The target is a NUDIX hydrolase from Bacteroidota, or possibly one domain of it. Its sequence is: MSNKGRFVLRVYGIGIHEGRILVTDEFWYGMPMTKFPGGGLEFGESTLDCLNRECMEELGQEVDVLDHFYTTDIFQQTLFVENMQLISIYYIIKFSNPTAIAANTKPFDFAMKNGNMAPRWIPLENFSDDDLTLPIDKIVAKKVAESQNKYAKAADSRSSAADF

The binder is a nanobody, numbered sequentially along its chain, and it starts as: QVQLQESGGGSVQAGGSLRLSCVASGSISNIERMDWYRQAPGKQRELVAGIRRKGITYYGDFVKGRFTISRDNAKNTVYLQMDSLKPEDTAVYYCAANVLESPTGFRTYWGHGTQVTVSS

Modelled complex:
């Protein structure tokens, strides 16, 4: 009898500037959450349109979408809407004006009312899955850390690769 | 499995202070965060304060600097120092622990609650 399950699609940006990654602290459904910037895909827009719309709303700027990073490859149910499966799509982004982002220095430094949010920079050396709230975002945080380690090793190899 | 035991509730006059404690036991190594919630008669349960594994703290809007959450990792205990208490703070206060039990799932464990009564 239950209705067929429905999908909700969410689009997020992973943006790193000067060794710091941007997250958003939010208060939603009576609970605090830390997520990546982004939000729900609306019918009639592309995932890139969605990310730019959300970044304009949350950060006051559009972003350059550089590459795809990760799309949900495990079952995720939404926390707040019955019978809805979450698919999340994460892109690597570059900020148009990172210094103009009105970022807080302390987590959750705003009135804890539904709908309030503020972006925050986290130094990559201190960044871990413990900084994100939702299980899928913790998986992504681990992947980001792995990606940064692999990128650093590749750079070292290029500097020693004299045998072209 | 996590067990939570609250203590420190009681009756106090307005303007007074109380300190609540929550001792966690069992499989506590995967606790992501510990929160205090409260529920007054006829009202929905609401967040009072919480503390995450990295020591990040947060407070319900109504707290307005009157309460302080802290942690003693050696005792596996979280404290809620409540100052400048008002009659509106009268409620059952619950300790909650959010535990990461799989790569994709959390489980919330709840204490039995402790009564706080603030008389005018």
């Amino acid at each position: 009898m239950s209705n067929k399950g429905r999908f909700v699609l969410r689009v997020y940006g992973i943006g790193i500037h000067e060794g710091r990654i941007l997250v958003t602290d939010e208060f939603w459904y009576g609970m605090p959450m830390t997520k990546f910037p982004g939000g729900g895909l609306e019918f009639g827009e592309s995932t890139l349109d969605c990310l730019n719309r959300e970044c304009m709303e949350e950060l006051g700027q559009e972003v350059d979408v550089l590459d795809h990073f990760y799309t949900t490859d495990i079952f995720q149910q939404t926390l707040f809407v019955e019978n809805m499966q979450l698919i999340s799509i994460y892109y690597i982004i570059k900020f148009s004006n990172p210094t103009a982002i009105a970022a807080n220095t302390k987590p959750f430094d705003f009135a804890m009312k539904n709908g309030n949010m503020a972006p925050r920079w986290i130094p990559l050396e201190n960044f871990s899955d413990d900084d994100l709230t939702l299980p899928i975002d913790k998986i992504v945080a681990k992947k980001v850390a792995e990606s940064q380690n692999k990128y650093a090793k590749a750079a070292d190899s290029r500097s020693s690769a004299a045998d072209f | 499995q996590v067990q939570l035991q609250e203590s420190g509730g009681g009756s106090v006059q307005a303007g007074g202070s109380l300190r609540l404690s929550c001792v966690a036991s069992g499989s506590i190594s995967n606790i992501e965060r510990m929160d205090w919630y409260r529920q007054a008669p006829g009202k929905q349960r609401e967040l009072v304060a919480g503390i995450r594994r990295k020591g990040i703290t947060y407070y319900g809007d109504f707290v307005k600097g009157r309460f302080t959450i802290s942690r003693d990792n050696a005792k596996n205990t979280v404290y809620l120092q409540m100052d400048s208490l008002k009659p509106e703070d009268t409620a059952v206060y619950y300790c909650a622990a959010n535990v990461l039990e799989s790569p994709t799932g959390f489980r919330t464990y709840w204490g039995h609650g402790t009564q706080v009564t603030v008389s005018s």

The site on the target combines hydrophobic residues, including Met31, Pro32, Phe108, Met112 and Pro135, with the charged Asp130, Asp131 and Lys138. All structures and binding effects here come from computation, and none has been measured.

Could changing the binder's Tyr58 to Asn, Pro103 to Arg and Phe106 to Arg boost predicted binding?

No, it likely reduces binding sharply, and the complex cannot be modelled reliably. Tyr58, in CDR2, rests against the target's Pro32, Phe108 and Met112, while the two CDR3 residues make little or no contact. Small, polar Asn seems a poor substitute for the ring, though the three mutations cannot be separated.

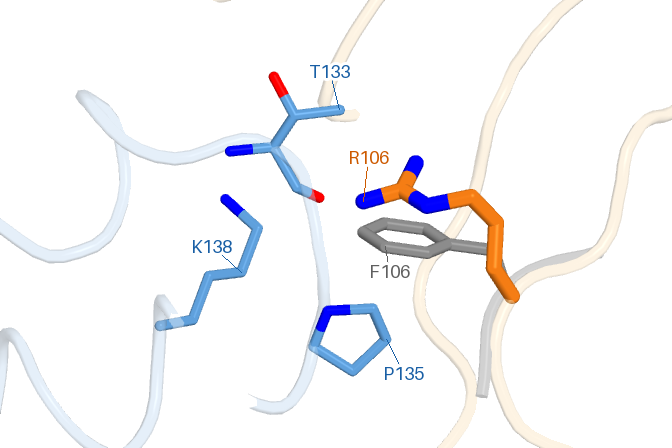
Phe106 to Arg, overlaid on the earlier pose near Thr133, Pro135 and Lys138, with the old side chain gray, the new one orange and the target blue. In every panel, a dashed line is a polar contact in that particular model; the text follows the consensus of the predictions, so the two can differ.

Can you tell me whether Arg52 to Asn with Phe106 to Glu improves predicted affinity?

No, predicted affinity drops steeply, and the pose becomes uncertain. Arg52, in CDR2, hydrogen-bonds to the target's Thr34 and the backbone of Asp130, Asp131 and Leu132. Asn is probably too short to span these, and Glu may also be unwelcome beside the target's nonpolar Pro135.

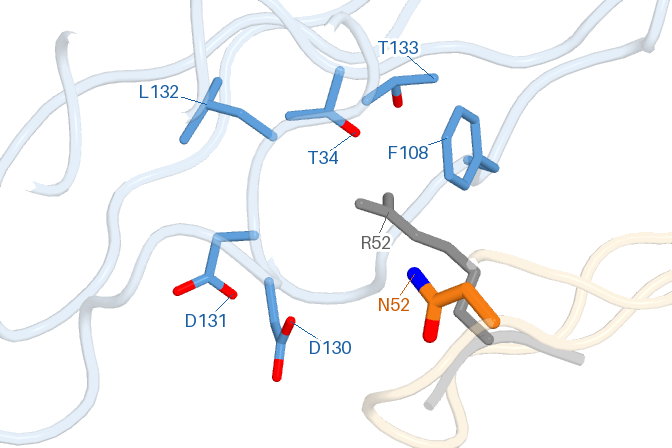
Arg52 to Asn, with the target's Thr34 and Asp130 to Thr133.

How would you describe the predicted impact of Tyr59 to Phe?

Negligible, most likely. Either ring at this CDR2 position only grazes the target's Met112, so the hydroxyl appears dispensable.

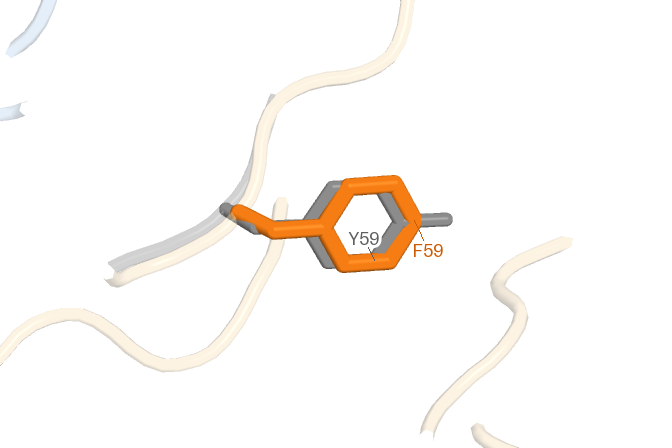
Tyr59 to Phe, with no target residue close enough to draw.

Could Ile56 to His, Tyr58 to His and Gly105 to Ser strengthen modelled binding?

No, it likely weakens it greatly, leaving no dependable pose. The binder's Ile56 lies against the target's Pro107 and Phe108, next to Tyr58, while Gly105 in CDR3 just brushes Pro135. Two polar rings may suit this hydrophobic patch poorly.

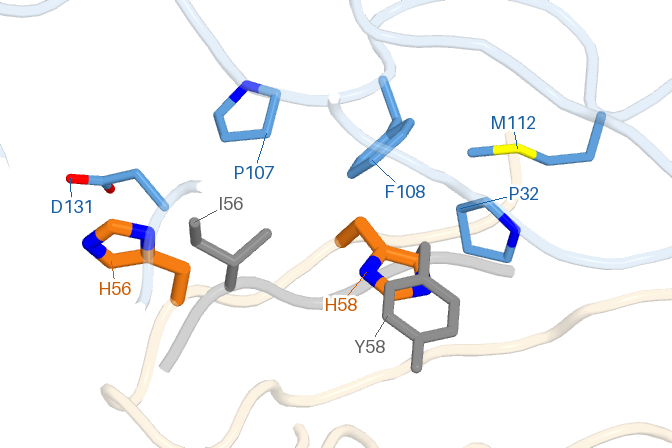
Tyr58 to His and Ile56 to His, near the target's Pro32, Pro107, Phe108 and Met112.

Is affinity expected to improve with Glu32 to Asp, Arg33 to Ile and Ile56 to Leu?

No, it is expected to fall a long way, with the binder's placement unresolved. The two CDR1 residues touch the target only lightly, and Leu keeps Ile56's hydrophobic character while moving its branch. The contacts do not reveal which mutation is responsible.

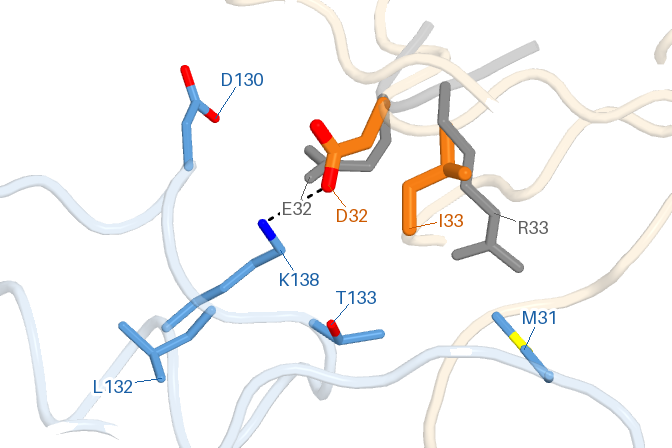
Glu32 to Asp and Arg33 to Ile, near the target's Met31, Asp130, Thr133 and Lys138.

What is the predicted impact of Arg33 to Val with Tyr58 to Ile?

Strongly negative, most likely, and no trustworthy pose emerges. Arg33 only skims the target's Met31 and Thr133, so suspicion falls on position 58, where Ile is hydrophobic but lacks a broad, flat face.

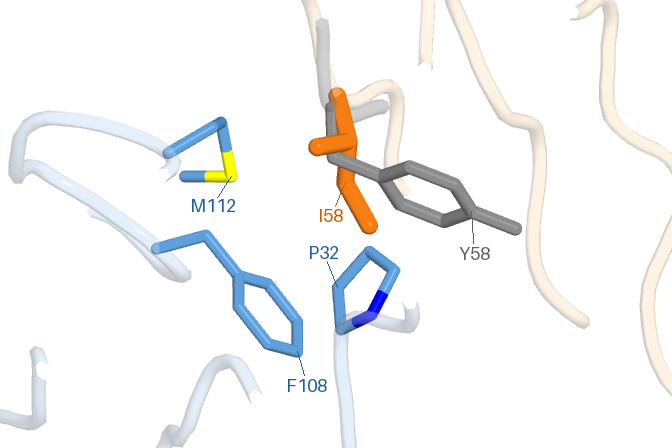
Tyr58 to Ile, beside the target's Pro32, Phe108 and Met112.

Could Arg52 to Lys alone boost predicted binding?

No, it likely reduces binding, and the pose is in doubt. Lys keeps the positive charge, but its single amine probably cannot reproduce the spread of hydrogen bonds that Arg's guanidinium makes to the target's Thr34 and backbone.

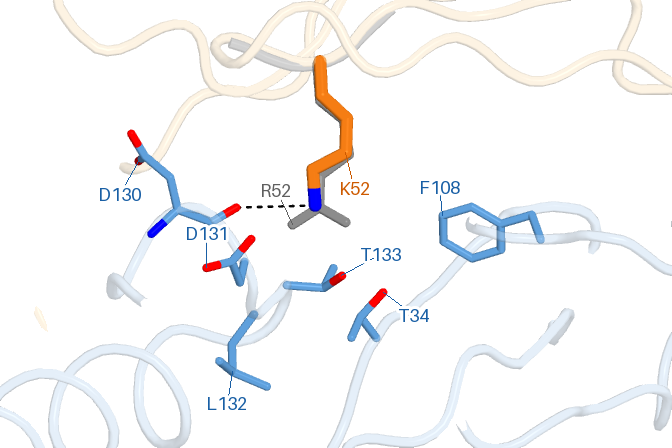
Arg52 to Lys, with the target's Thr34 and Asp130 to Thr133.

Would you say Tyr58 to Arg improves predicted affinity?

No, predicted affinity drops heavily, without a reliable pose. A flexible, charged chain apparently cannot replace the ring against the target's Pro32, Phe108 and Met112.

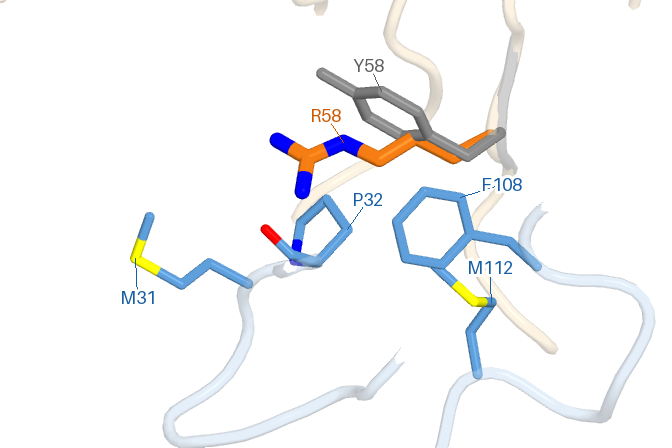
Tyr58 to Arg, overlaid on the earlier pose near the target's Pro32, Phe108 and Met112.

How would you describe the predicted impact of Arg33 to Gln with Phe106 to Leu?

Strongly positive, most likely. Leu106 settles against the target's Pro135, which Phe only brushed, while Gln33 stays peripheral. The binder's Glu32 now leans on Lys138, and its Thr104 gains a backbone hydrogen bond to Gln76. A smaller side chain may seat CDR3 better, though shedding Arg's charge could also help. Both mutations carry forward in the new running best.

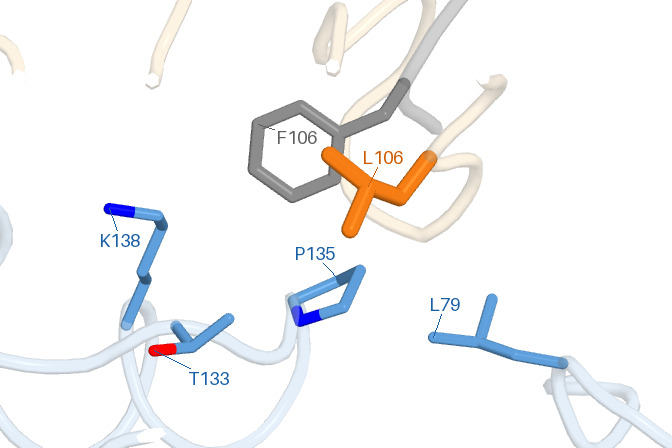
Phe106 to Leu, among the target's Leu79, Thr133, Pro135 and Lys138.

Could Arg52 to Asn with Arg53 to Thr raise predicted binding?

No, it likely lowers it considerably. Asn52 makes no lasting contact, forfeiting Arg's hydrogen bonds, and Thr53 gives up a salt bridge to the target's Asp130. Both seem too short to reach their former partners.

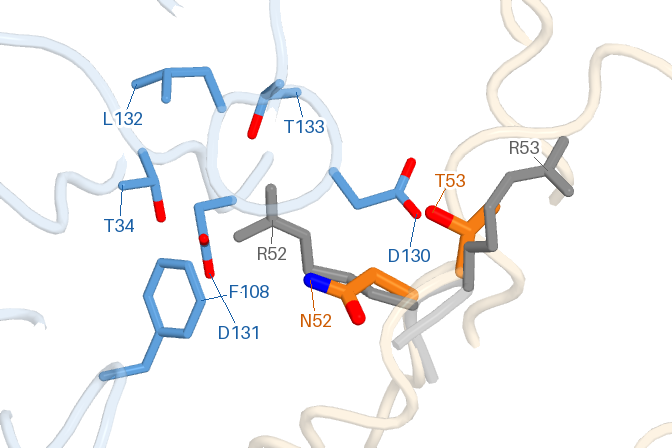
Arg52 to Asn and Arg53 to Thr, near the target's Thr34, Asp130 and Asp131.

Does Tyr58 to His on its own improve modelled affinity?

No, modelled affinity drops sharply. His still meets the target's Pro32, Phe108 and Met112, so the local contacts do not explain the loss. The smaller, more polar ring may cover them less well, and the binder also loses Thr104's bond to Gln76 and Arg53's close fit against Asp130.

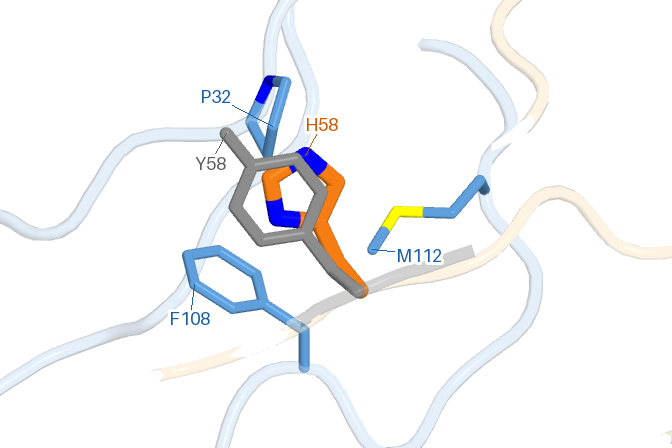
Tyr58 to His, against the target's Pro32, Phe108 and Met112.

What effect is Ile56 to Glu expected to have on binding?

A negative one, most likely. Glu keeps contact with the target's Pro107 but loses Phe108, and brings its negative charge near Asp131, where repulsion is plausible.

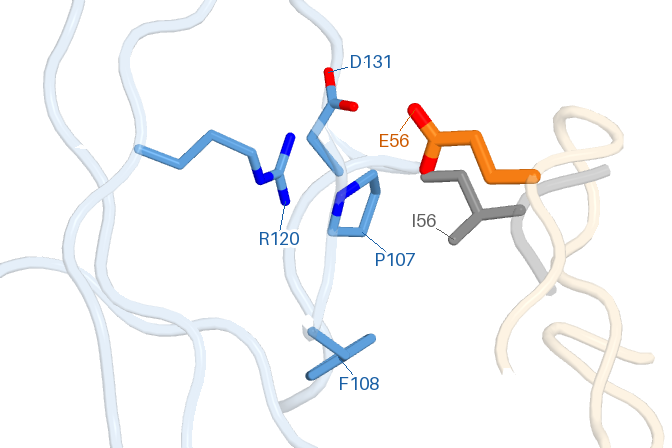
Ile56 to Glu, near the target's Pro107, Phe108, Arg120 and Asp131.

Could Tyr58 to Trp with Pro103 to Arg boost predicted binding?

No, it likely reduces binding. Trp keeps Tyr's three partners, and Arg103 only grazes the target's Phe75 to Gln77. The binder's Glu32 and Arg53 sit less snugly against Lys138 and Asp130, perhaps because the larger ring shifts the fit.

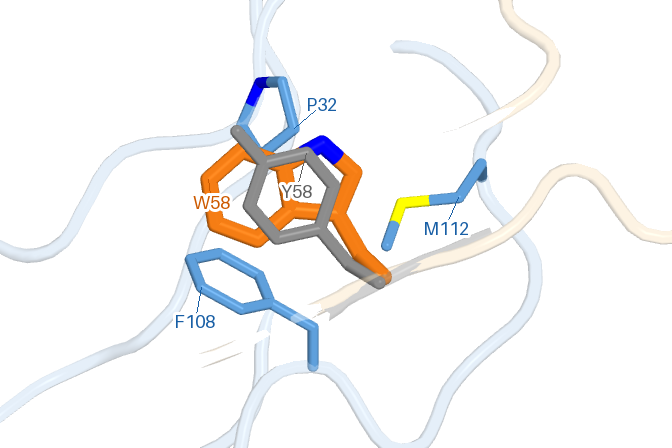
Tyr58 to Trp, against the target's Pro32, Phe108 and Met112.

Can you tell me whether Pro103 to Arg by itself improves predicted affinity?

Yes, predicted affinity improves. Pro only skimmed the target's Pro135 and Ile139, whereas Arg lies against Phe75 and forms backbone hydrogen bonds with Gln76 and Gln77. Removing proline's constraint may let CDR3 rearrange, although Thr104 loses its hold on Ile74 and Gln76. The result points to Trp58 as the previous design's liability, and Arg103 joins the running best.

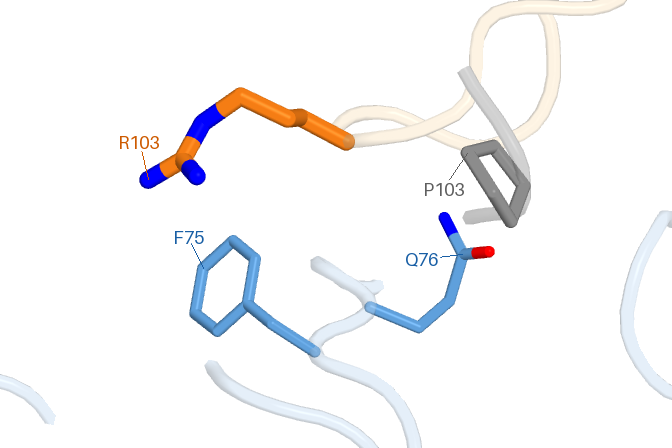
Pro103 to Arg, with the old binder overlaid on the new pose beside the target's Phe75 and Gln76.

How would you describe the predicted impact of Glu32 to Asp, Arg103 to Glu and Gly105 to Gln?

Negligible, most likely. Asp32 keeps a salt bridge to the target's Lys138 but sits near the like-charged Asp130. Glu103 trades Arg's contacts for Ile139, Gln105 stays marginal, and Thr104 regains Ile74 and Gln76. Gains and losses may cancel.

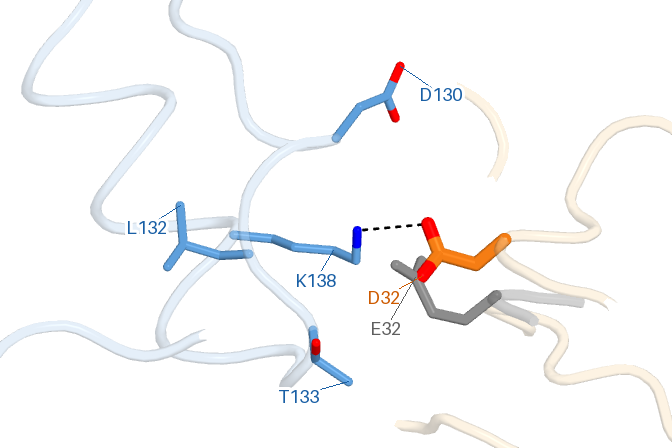
Glu32 to Asp, near the target's Asp130, Thr133 and Lys138.

Could Glu32 to Gln, Met34 to Thr and Asn98 to Leu strengthen modelled binding?

Yes, it likely does. Gln32 replaces the salt bridge to the target's Lys138 with a hydrogen bond and close contact, removing a negative charge near Asp130. Leu98, in CDR3, gives the target's Met31 a hydrophobic partner where Asn hardly reached. The binder's position 34 makes no stable contact either way. Thr104 recovers Ile74 and Gln76 as Arg103 leaves Phe75. No mutation can take sole credit, and all three enter the running best.

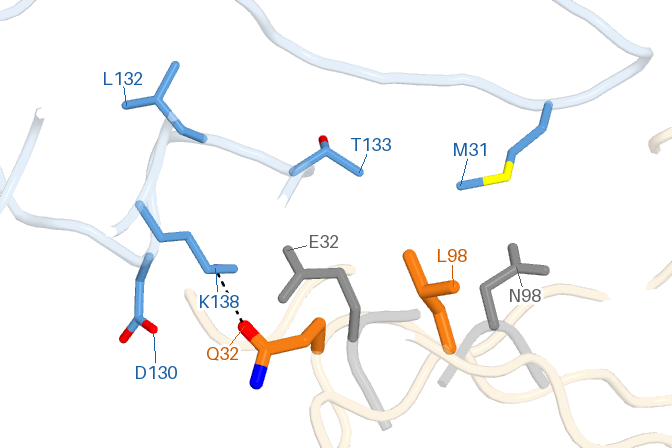
Glu32 to Gln and Asn98 to Leu, near the target's Met31, Asp130 and Lys138.

Is affinity expected to improve with Gln33 to His, Tyr58 to Leu and Leu100 to Gly?

No, it is expected to drop steeply. Leu58 falls short of the target's Met112, and Gly100 strips away CDR3 contacts with Pro135 and Lys138, while His33 remains peripheral. The binder's Arg52 also loses its bond to the target's Thr34. Lost hydrophobic surface in two places is a plausible cause.

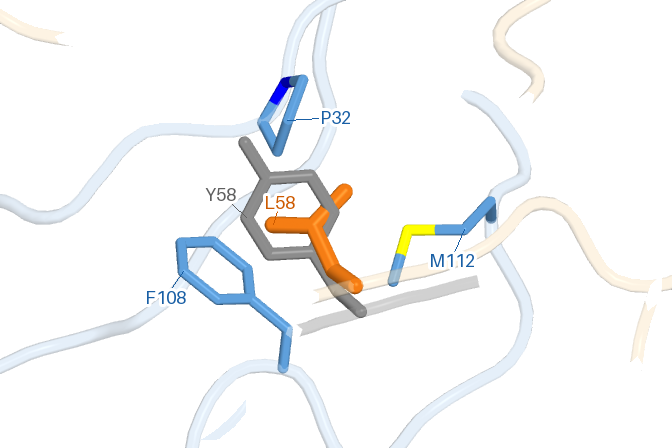
Tyr58 to Leu, near the target's Pro32, Phe108 and Met112.

What is the predicted impact of Tyr59 to Ile?

Negligible, most likely. Ile, like Tyr, only brushes the target's Met112, and a new contact between that residue and the binder's Leu47 brings no clear benefit.

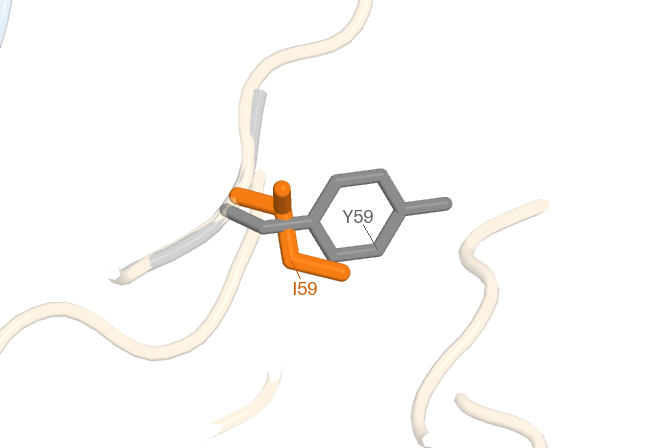
Tyr59 to Ile, with no target residue near enough to show.

The best design overall carries Glu32 to Gln, Arg33 to Gln, Met34 to Thr, Asn98 to Leu, Pro103 to Arg and Phe106 to Leu. It is predicted to bind far better than the start, with a confidently modelled interface. Its sequence is: QVQLQESGGGSVQAGGSLRLSCVASGSISNIQQTDWYRQAPGKQRELVAGIRRKGITYYGDFVKGRFTISRDNAKNTVYLQMDSLKPEDTAVYYCAALVLESRTGLRTYWGHGTQVTVSS

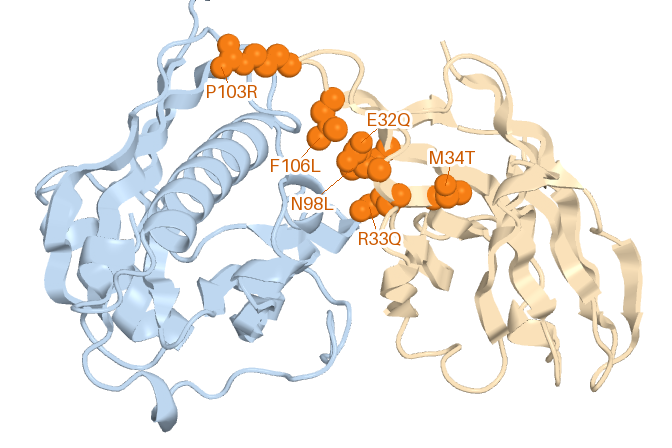
The final complex, with the target pale blue, the binder pale orange and the mutated side chains as orange spheres.

For this target, the predictions favor a CDR2 built on Tyr58, covering the target's Pro32, Phe108 and Met112, and Arg52, hydrogen-bonding to the target's Thr34 and Thr133. Every design replacing either fares worse. They also favor keeping hydrophobic Ile56 by Pro107, and positive Arg53 and Lys54 by the acidic Asp130 and Asp131.

In CDR3, the favored design sets leucines at 98, 100 and 106 against the target's Met31, Pro135 and Leu79, with Thr104 bonding to Gln76. Arg is preferred to Pro at 103, though its partner varies and ends up as Ile139. In CDR1, neutral Gln32 meets Lys138, while position 59 in CDR2 is tolerant. The predictions argue against an acid at 56, shorter side chains at 52, and assuming that any ring or hydrophobic group can stand in for Tyr58.